User: An arginine juts from a helix of my target, a GNAT family acetyltransferase from Desulfuromonadia. How does my minibinder meet it?

Target: MPDRNDGLTLALLSGPEVRGVLADLAALRLTIFREFPYLYDGRLDDELNYLEQYATTPEALVATVRDAGRVIGAATGIPLAAEGAELVDPVRTTACRVEEIYYVGELLFYREYRNRGLGLTLLQRIEDAVRRFGNYRYLACATVQRPEDHPARPADYLPIERFLKRTGFAALGDLVTGFTWQELDGEKRYHPMKYWIKQLD

Starting binder: MESNNNYDGIENLEDALEDFEELYKRFKKKMKGASPEIKQELDDILEGFKEAAEANKDSPELLVEIFEIYAQKAVELLEKYKEEKKQ

Predicted complex (target, then binder):
């Protein structure tokens, strides 16, 4: 069976070089987050403003996959301490130290490039780089919580939490946070987010 | 983590069987009113998945591809049921 990933190239970017892919990251986010469970009605300016932090924050990382020069997938990471209060403050109620947590913010692929092992590959690239920073004990991420019977849930949808558990993440107790964003129907809604952590060796 | 649907967490036969059984239960619930023929087609998809996954259990890459193929078969069957229900 031919390797589906032939011709793809990976890069791990940091610092000012991240600016060269911010538009590509914005396009990924705007396209993919329209899907369940996010249903996000976003704007390019807002995405570019949000993504600038990856170019200016020490130890922020962007891993990309390219096909013939086109960015078709990406993963992002940043120190948790550099995130907003909504993500940081709930962690302060736990035994974890915020400065020891590295936050994985995105792991995104256009639909035709999914289910090829690329998500795990990019996550491992970020994880290896974070280990080399030397100050982090945990990776963390957060997942959108939706009712099981949500009308937009695809019949073949598997929750990302299965991938997280199989790659070494565990729920951080019942810790939750939330964000408000505009959904595709024009309504702004609050979205609960569950925390997951993975201990680094 | 802002991520999209991903079957790449399937690393072995047990993962594949567990995940597909969960999807099967969801499809079965959505097709509760379906004809015996459509319900049998869904059961045939589950059994076909089990046979193909067992035959390829040593390759996580093939397990993911097989999962994707059979999940799509179930989606197409659900679409067929929905079209027949409209009539």
């Amino acid at each position: 069976m031919p390797d589906r990933n032939d011709g793809l190239t990976l890069a791990l970017l940091s610092g000012p070089e991240v600016r060269g892919v911010l538009a590509d990251l914005a396009a990924l986010r705007l396209t993919i987050f329209r899907e369940f469970p996010y249903l996000y009605d976003g704007r390019l300016d807002d995405e570019l403003n949000y993504l600038e932090q990856y170019a200016t924050t020490p130890e922020a990382l962007v891993a990309t996959v390219r096909d013939a020069g086109r960015v078709i997938g990406a993963a992002t990471g940043i120190p948790l301490a550099a995130e907003g209060a909504e993500l940081v403050d709930p962690v302060r109620t736990t035994a974890c130290r915020v400065e020891e947590i590295y936050y994985v913010g995105e792991l995104l692929f256009y639909r035709e490039y999914r289910n090829r092992g690329l998500g795990l590959t990019l996550l491992q690239r970020i994880e290896d780089a974070v280990r080399r920073f030397g100050n982090y004990r945990y990776l963390a991420c957060a997942t959108v919580q939706r009712p099981e019977d949500h009308p937009a849930r695809p019949a073949d949808y598997l929750p990302i939490e299965r991938f997280l558990k199989r790659t070494g993440f565990a729920a951080l107790g019942d810790l939750v946070t939330g964000f408000t964003w505009q959904e595709l129907d024009g309504e702004k809604r609050y979205h609960p987010m569950k925390y997951w952590i993975k201990q680094l060796d | 983590m802002e991520s999209n649907n991903n079957y790449d967490g399937i690393e072995n036969l047990e993962d594949a069987l567990e995940d597909f059984e969960e999807l099967y239960k969801r499809f079965k619930k959505k097709m509760k009113g379906a004809s015996p023929e459509i319900k049998q087609e869904l059961d045939d998809i589950l059994e076909g998945f089990k046979e193909a996954a067992e035959a390829n259990k040593d390759s996580p890459e093939l397990l993911v591809e097989i999962f994707e193929i059979y999940a799509q078969k179930a989606v197409e069957l659900l679409e067929k049921y929905k079209e027949e229900k409209k009539q």

Model: That is the target's Arg166, which, along with Arg162, pairs with acidic residues on the binder's first helix. Nearby, the binder's N-terminal tail follows the target's strands, with its Met1 among hydrophobic side chains. All structures and binding effects here are computed, so they are plausible estimates rather than measurements.

User: What about lysine in place of the binder's Glu11 and leucine in place of Lys30? Neither original steadily touches the target.

Model: Predicted binding is stronger, and both changes carry forward. Lys11 hydrogen-bonds to the backbone of target Arg166, while Leu30 rests against target Ala155. Either could be responsible.

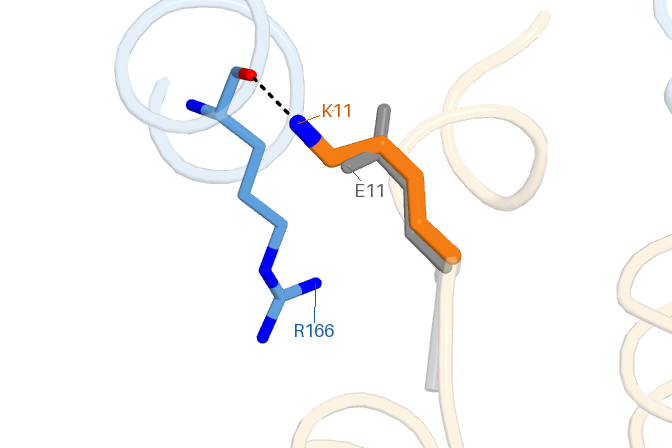
Lysine (orange) in place of Glu11 (gray), with target Arg166 (blue). Here and below, any dashes link polar atoms that lie close in one sampled model; the description keeps to bonds found in a majority of the models.

User: And lysine in place of Glu2, glutamate in place of Gly9 and Asp19, and tyrosine in place of Arg26? On the target, Glu2 touches Phe33 and Tyr38, Gly9 grazes Phe163, Asp19 pairs with Arg162 and Arg166, and Arg26 with Glu148.

Model: Predicted binding is far weaker, with no reliable placement of the binder. No single change can be blamed.

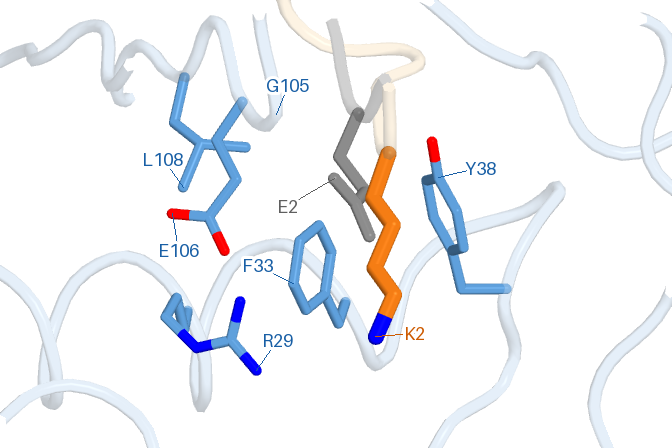
Lysine in place of Glu2, near target Phe33, Tyr38 and Glu106.

User: Suppose methionine in place of Glu2, glutamate in place of Ser3, alanine in place of Glu18 and tyrosine in place of Asp19? Ser3 touches target Ile160, and Glu18 shares Asp19's arginine partners.

Model: This variant has far weaker predicted binding and an uncertain position. Stripping the acids that face those arginines is a plausible cause.

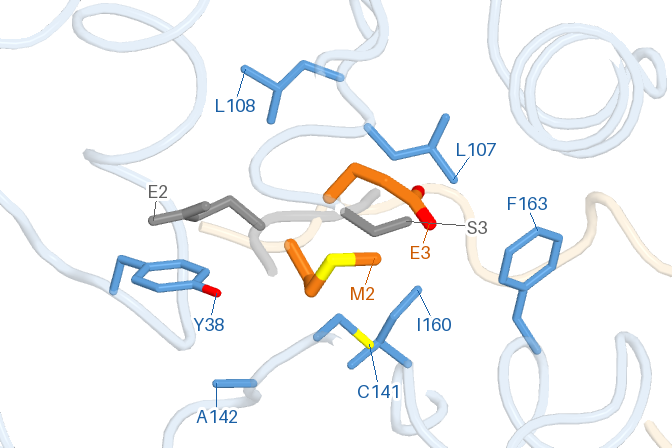
Methionine in place of Glu2 and glutamate in place of Ser3, near target Tyr38 and Ile160.

User: What about glutamine in place of Phe27, which lies against target Ala155 and Asp156?

Model: Predicted binding weakens. Glutamine only brushes Ala155, and binder Arg26 and Leu30 lose their packing there too. The ring probably helps seat the helix against this loop.

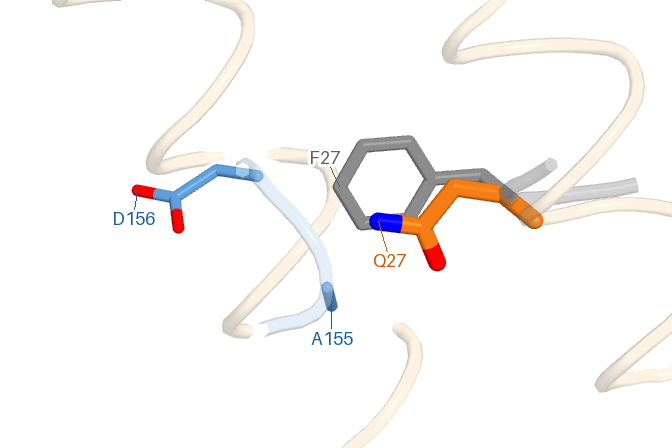
Glutamine in place of Phe27, beside target Ala155 and Asp156.

User: Asparagine in place of Glu2, which sits near the target's like-charged Glu106?

Model: Predicted binding is about the same. Asn2 hydrogen-bonds to target Tyr38 and keeps the backbone bonds to target Gly105 and Leu107, which may matter more than charge.

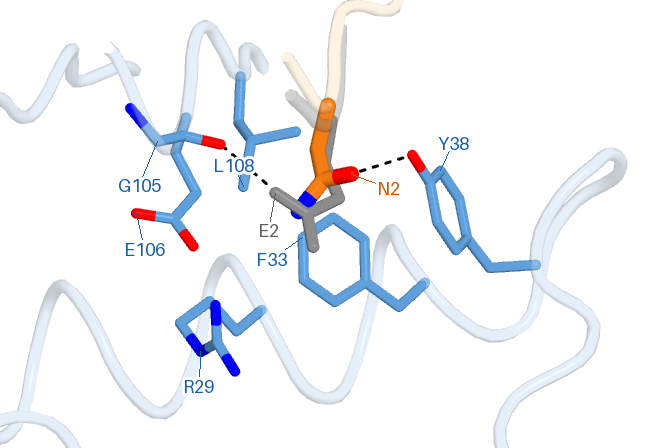
Asparagine in place of Glu2, near target Tyr38, Gly105 and Glu106.

User: Leucine in place of Arg26, which bonds to target Glu148 and leans on Arg153 and Ala155?

Model: Predicted binding becomes far weaker, and no dependable complex emerges. Leucine's side chain cannot hydrogen-bond, so it likely suits this polar patch poorly.

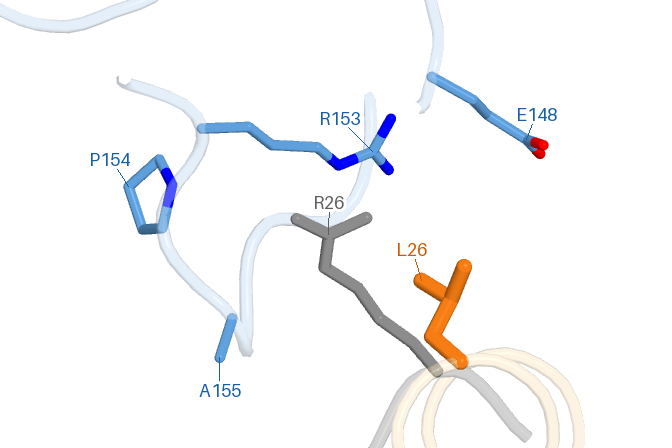
Leucine in place of Arg26, near target Glu148 and Arg153.

User: Consider arginine in place of Glu2 and Ala71, glutamate in place of Tyr7, and phenylalanine in place of Leu30. On the target, Tyr7 touches Asn115 and Leu158, Leu30 meets Ala155, and Ala71 grazes Asp156.

Model: The result is weaker predicted binding. Arg71 pairs with Asp156 and Phe30 retains Ala155, but Glu7 loses Leu158, and Arg2 approaches the target's positive Arg29. The disturbed tail may outweigh the new salt bridge.

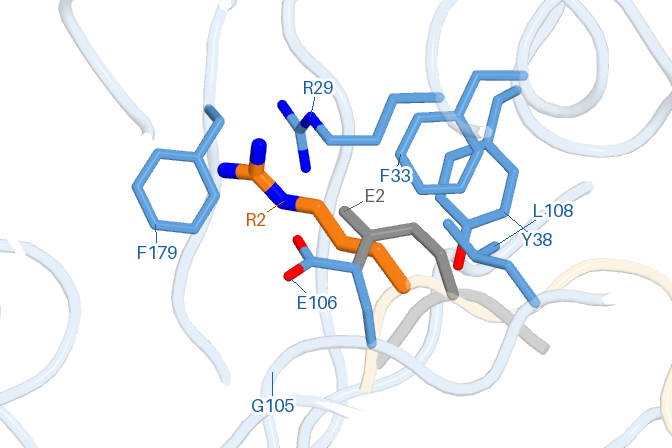
Arginine in place of Glu2, near target Arg29, Phe33 and Tyr38.

User: Tyrosine in place of Glu22, which just reaches target Arg162?

Model: Predicted binding strengthens, making this the best design so far. Tyr22 lies against target Leu158, Pro159 and Arg162 and hydrogen-bonds to Glu148. Its ring probably covers surface that glutamate leaves open.

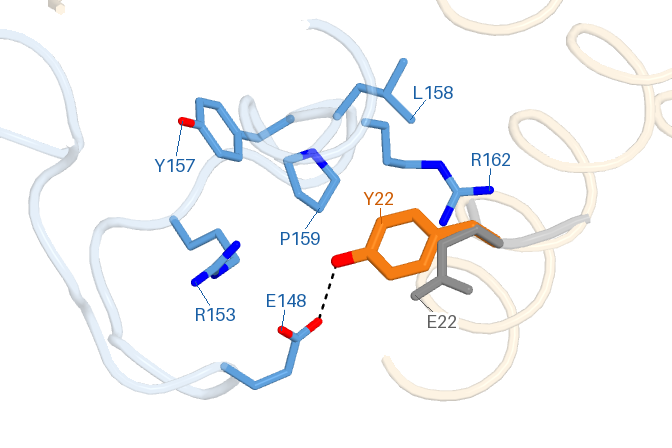
Tyrosine in place of Glu22, with target Leu158, Pro159 and Arg162.

User: What of glutamate in place of that Tyr22, asparagine in place of Arg26, alanine in place of Leu62 and valine in place of Ala71? Arg26 bonds to target Glu148, Ala71 skims target Asp156, and Leu62 has no steady partner.

Model: Predicted binding hardly moves, so Tyr22 stays. Glu22 gives up the ring's packing, while Asn26 bonds to the backbone of target Ala155 and Val71 meets Asp156, perhaps compensating.

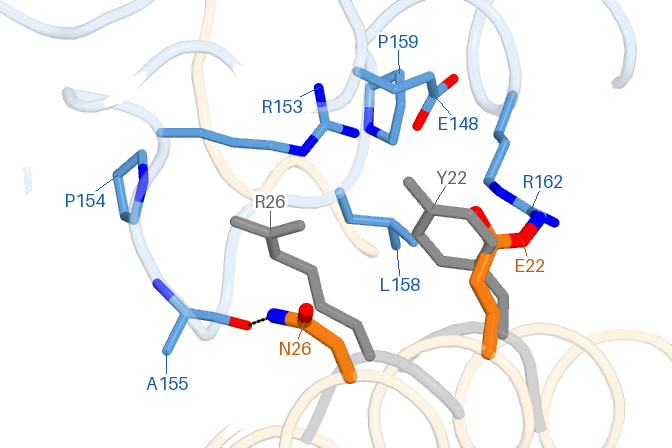
Asparagine in place of Arg26 and glutamate in place of Tyr22, near target Ala155 and Arg162.

User: Aspartate in place of Glu18, now paired with target Arg166?

Model: Predicted binding stays level, and the change is set aside. Asp18 also reaches target Arg162, but lost packing in the binder's tail may offset that.

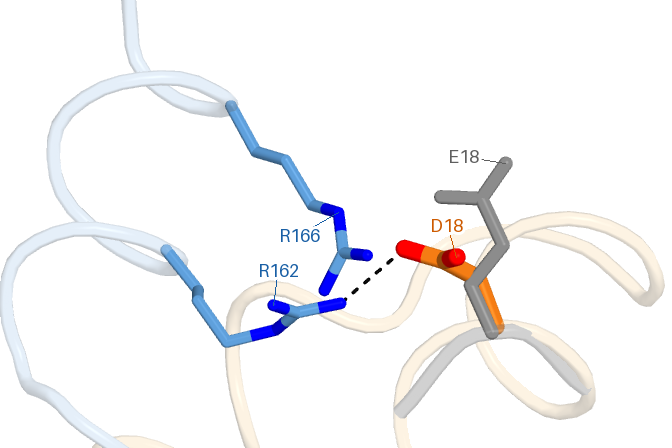
Aspartate in place of Glu18, with target Arg162 and Arg166.

User: Glutamate in place of Lys82, which makes no lasting target contact?

Model: Predicted binding is essentially unchanged. Glu82 also finds no partner, so its charge is probably too distant to matter.

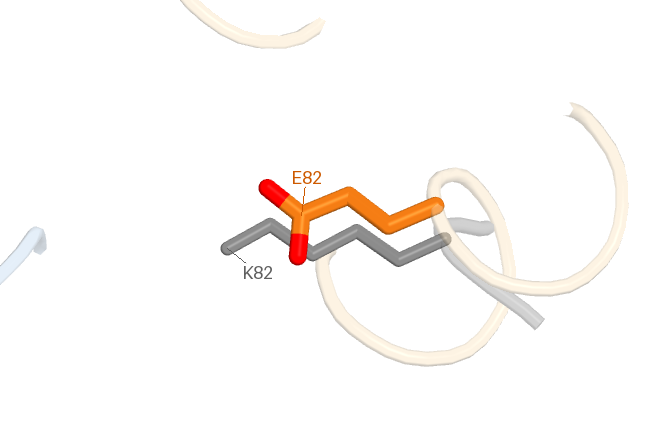
Glutamate in place of Lys82, with no target residue close enough to draw.

User: Threonine in place of Glu2 and glutamine in place of Arg26? Glu2 touches target Phe33 and Tyr38, and Arg26 target Glu148, Arg153 and Ala155.

Model: Predicted binding is similar. Thr2 shifts to target Leu108, and Gln26 only skims Glu148 and Ala155. Arginine thus seems replaceable here by a neutral polar residue.

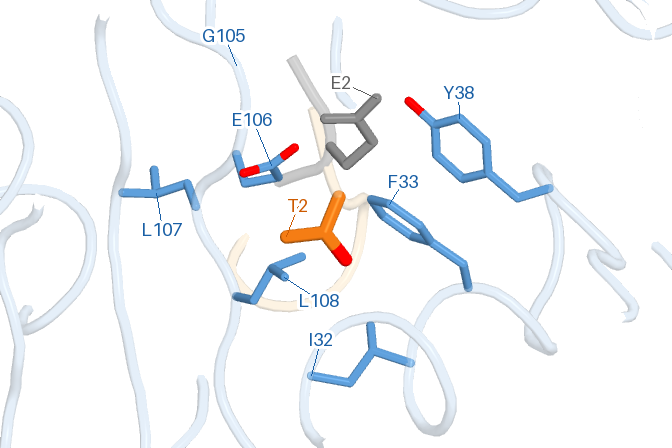
Threonine in place of Glu2, near target Phe33, Tyr38 and Leu108.

User: How about alanine in place of Met1 and Gly9, asparagine in place of Tyr7, and glutamate in place of Asp19? Met1 nestles among target Val104, Leu107, Cys141 and Leu164. Gly9 grazes target Arg166, while Tyr7 and Asp19 touch target Leu158.

Model: Predicted binding is far weaker. Ala1 loses the hydrophobic pocket, and Asn7 and Glu19 lose Leu158, although Glu19 keeps the arginine salt bridges and Ala9 still grazes Arg166. Lost nonpolar packing is the likely cause, but no change is isolated.

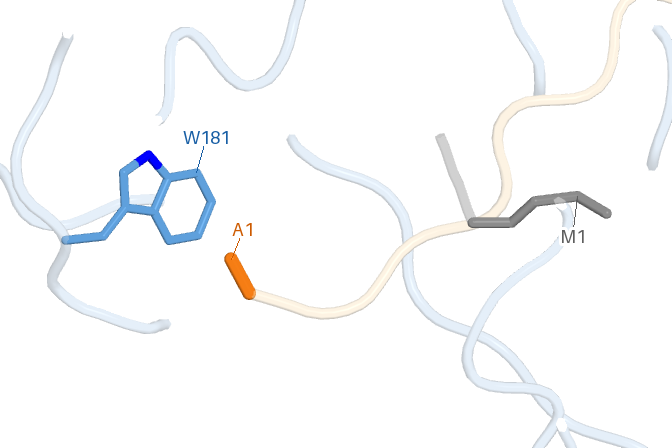
Alanine in place of Met1, with the old binder laid onto the new pose and target Trp181 drawn.

User: Asparagine in place of Leu23, glutamine in place of Arg26 and Glu68, and lysine in place of Glu65? On the target, Leu23 touches Asp156 and Leu158, Arg26 bonds to Glu148, and both glutamates meet Arg4.

Model: Together they give far weaker predicted binding. Asn23 trades Leu158 for hydrogen bonds to the target's backbone, Gln26 makes only glancing contact, and neither Lys65 nor Gln68 holds Arg4. Since Gln26 is tolerated in an earlier variant, suspicion falls on the other changes.

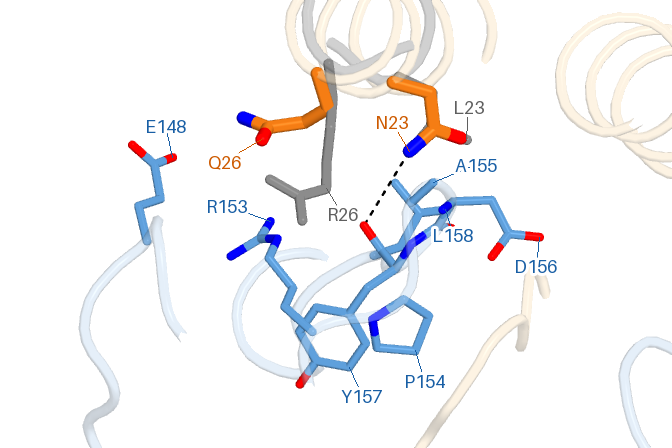
Asparagine in place of Leu23 and glutamine in place of Arg26, near target Glu148, Asp156 and Leu158.

User: Isoleucine in place of Glu18, the partner of target Arg166, and glutamine in place of Ala71, which brushes target Asp156?

Model: Predicted binding is weaker. Gln71 hydrogen-bonds to Asp156, but Ile18 scarcely reaches the arginines. The missing salt bridge probably costs more than that bond returns.

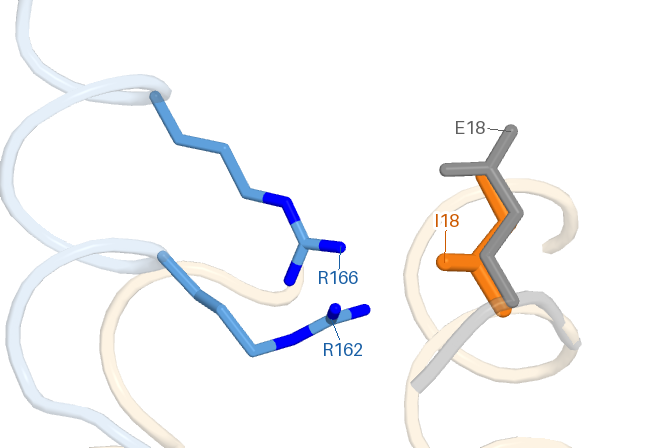
Isoleucine in place of Glu18, with target Arg162 and Arg166.

User: Glutamate in place of Asn4 and Ile69, aspartate in place of Glu18, and alanine in place of Leu62? Asn4 contacts target Phe109 and Arg114, Glu18 pairs with target Arg166, and the others lack steady partners.

Model: Predicted binding is stronger, and all four changes join the best design so far. Glu4's backbone bonds to Arg114, Asp18 pairs with target Arg162 and Arg166, and Ala62 and Glu69 stay unengaged. Asp18 alone makes little difference, so the contacts leave this gain unexplained.

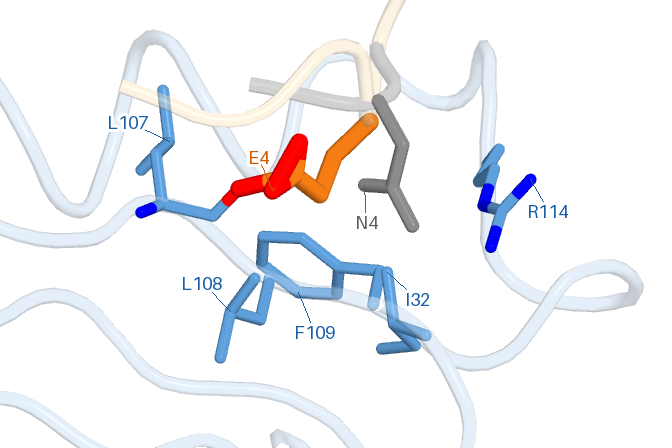
Glutamate in place of Asn4, near target Phe109 and Arg114.

User: Isoleucine in place of Glu47 and lysine in place of Ala71, neither now in steady contact?

Model: Predicted binding remains comparable. Ile47 stays off the target and Lys71 pairs with target Asp156, but binder Met1 loses some packing, possibly cancelling the benefit.

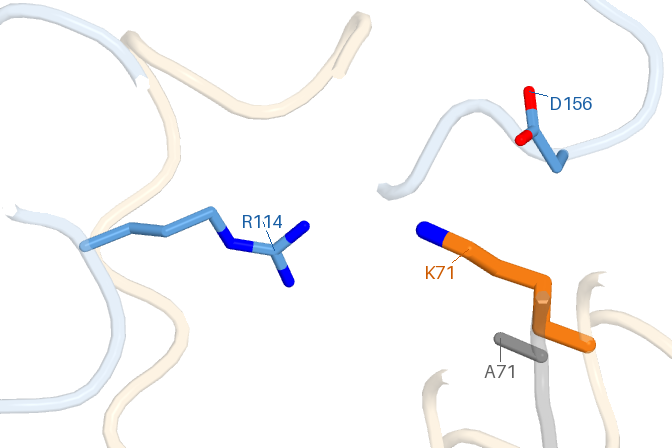
Lysine in place of Ala71, near target Arg114 and Asp156.

User: Glutamate in place of Arg26, which forms a salt bridge with target Glu148?

Model: That weakens predicted binding. Glu26 sits close to Glu148, presumably turning attraction into repulsion.

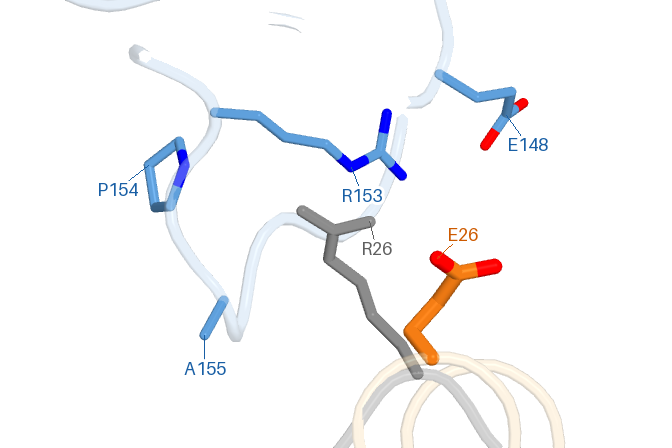
Glutamate in place of Arg26, near target Glu148 and Arg153.

User: Which design is best overall, and what does this target want?

Model: The best carries Glu4, Lys11, Asp18, Tyr22, Leu30, Ala62 and Glu69, and its predicted binding is far stronger than the starting binder's, with a confidently modelled interface.

Final binder: MESENNYDGIKNLEDALDDFEYLYKRFKKLMKGASPEIKQELDDILEGFKEAAEANKDSPEALVEIFEEYAQKAVELLEKYKEEKKQ

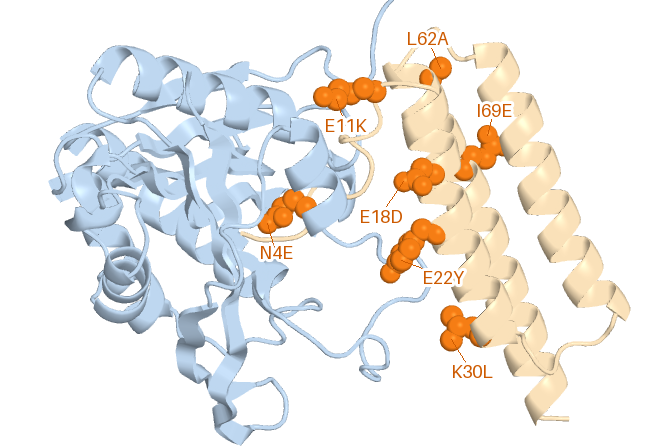
The final complex, with the target pale blue, the binder pale orange and side chains that differ from the start as orange spheres.

The predictions favor acids at binder positions 15, 18 and 19, facing target Arg162 and Arg166. They also favor aromatic rings at 22 and 27 against the target loop from Ala155 to Pro159, and arginine or a neutral polar residue at 26. Support for binder Met1 in its hydrophobic pocket, Tyr7, Leu23 and Leu30 along the loop, Lys11 by target Arg166, and acids at 65 and 68 near target Arg4 comes only from contacts and combined changes.

The predictions disfavor leucine or glutamate at 26, glutamine at 27, and combinations that remove the acids facing the arginines or shrink the nonpolar contacts. Added polar bonds from position 71 bring no net gain in these variants, so a new contact is best weighed against whatever is lost alongside it.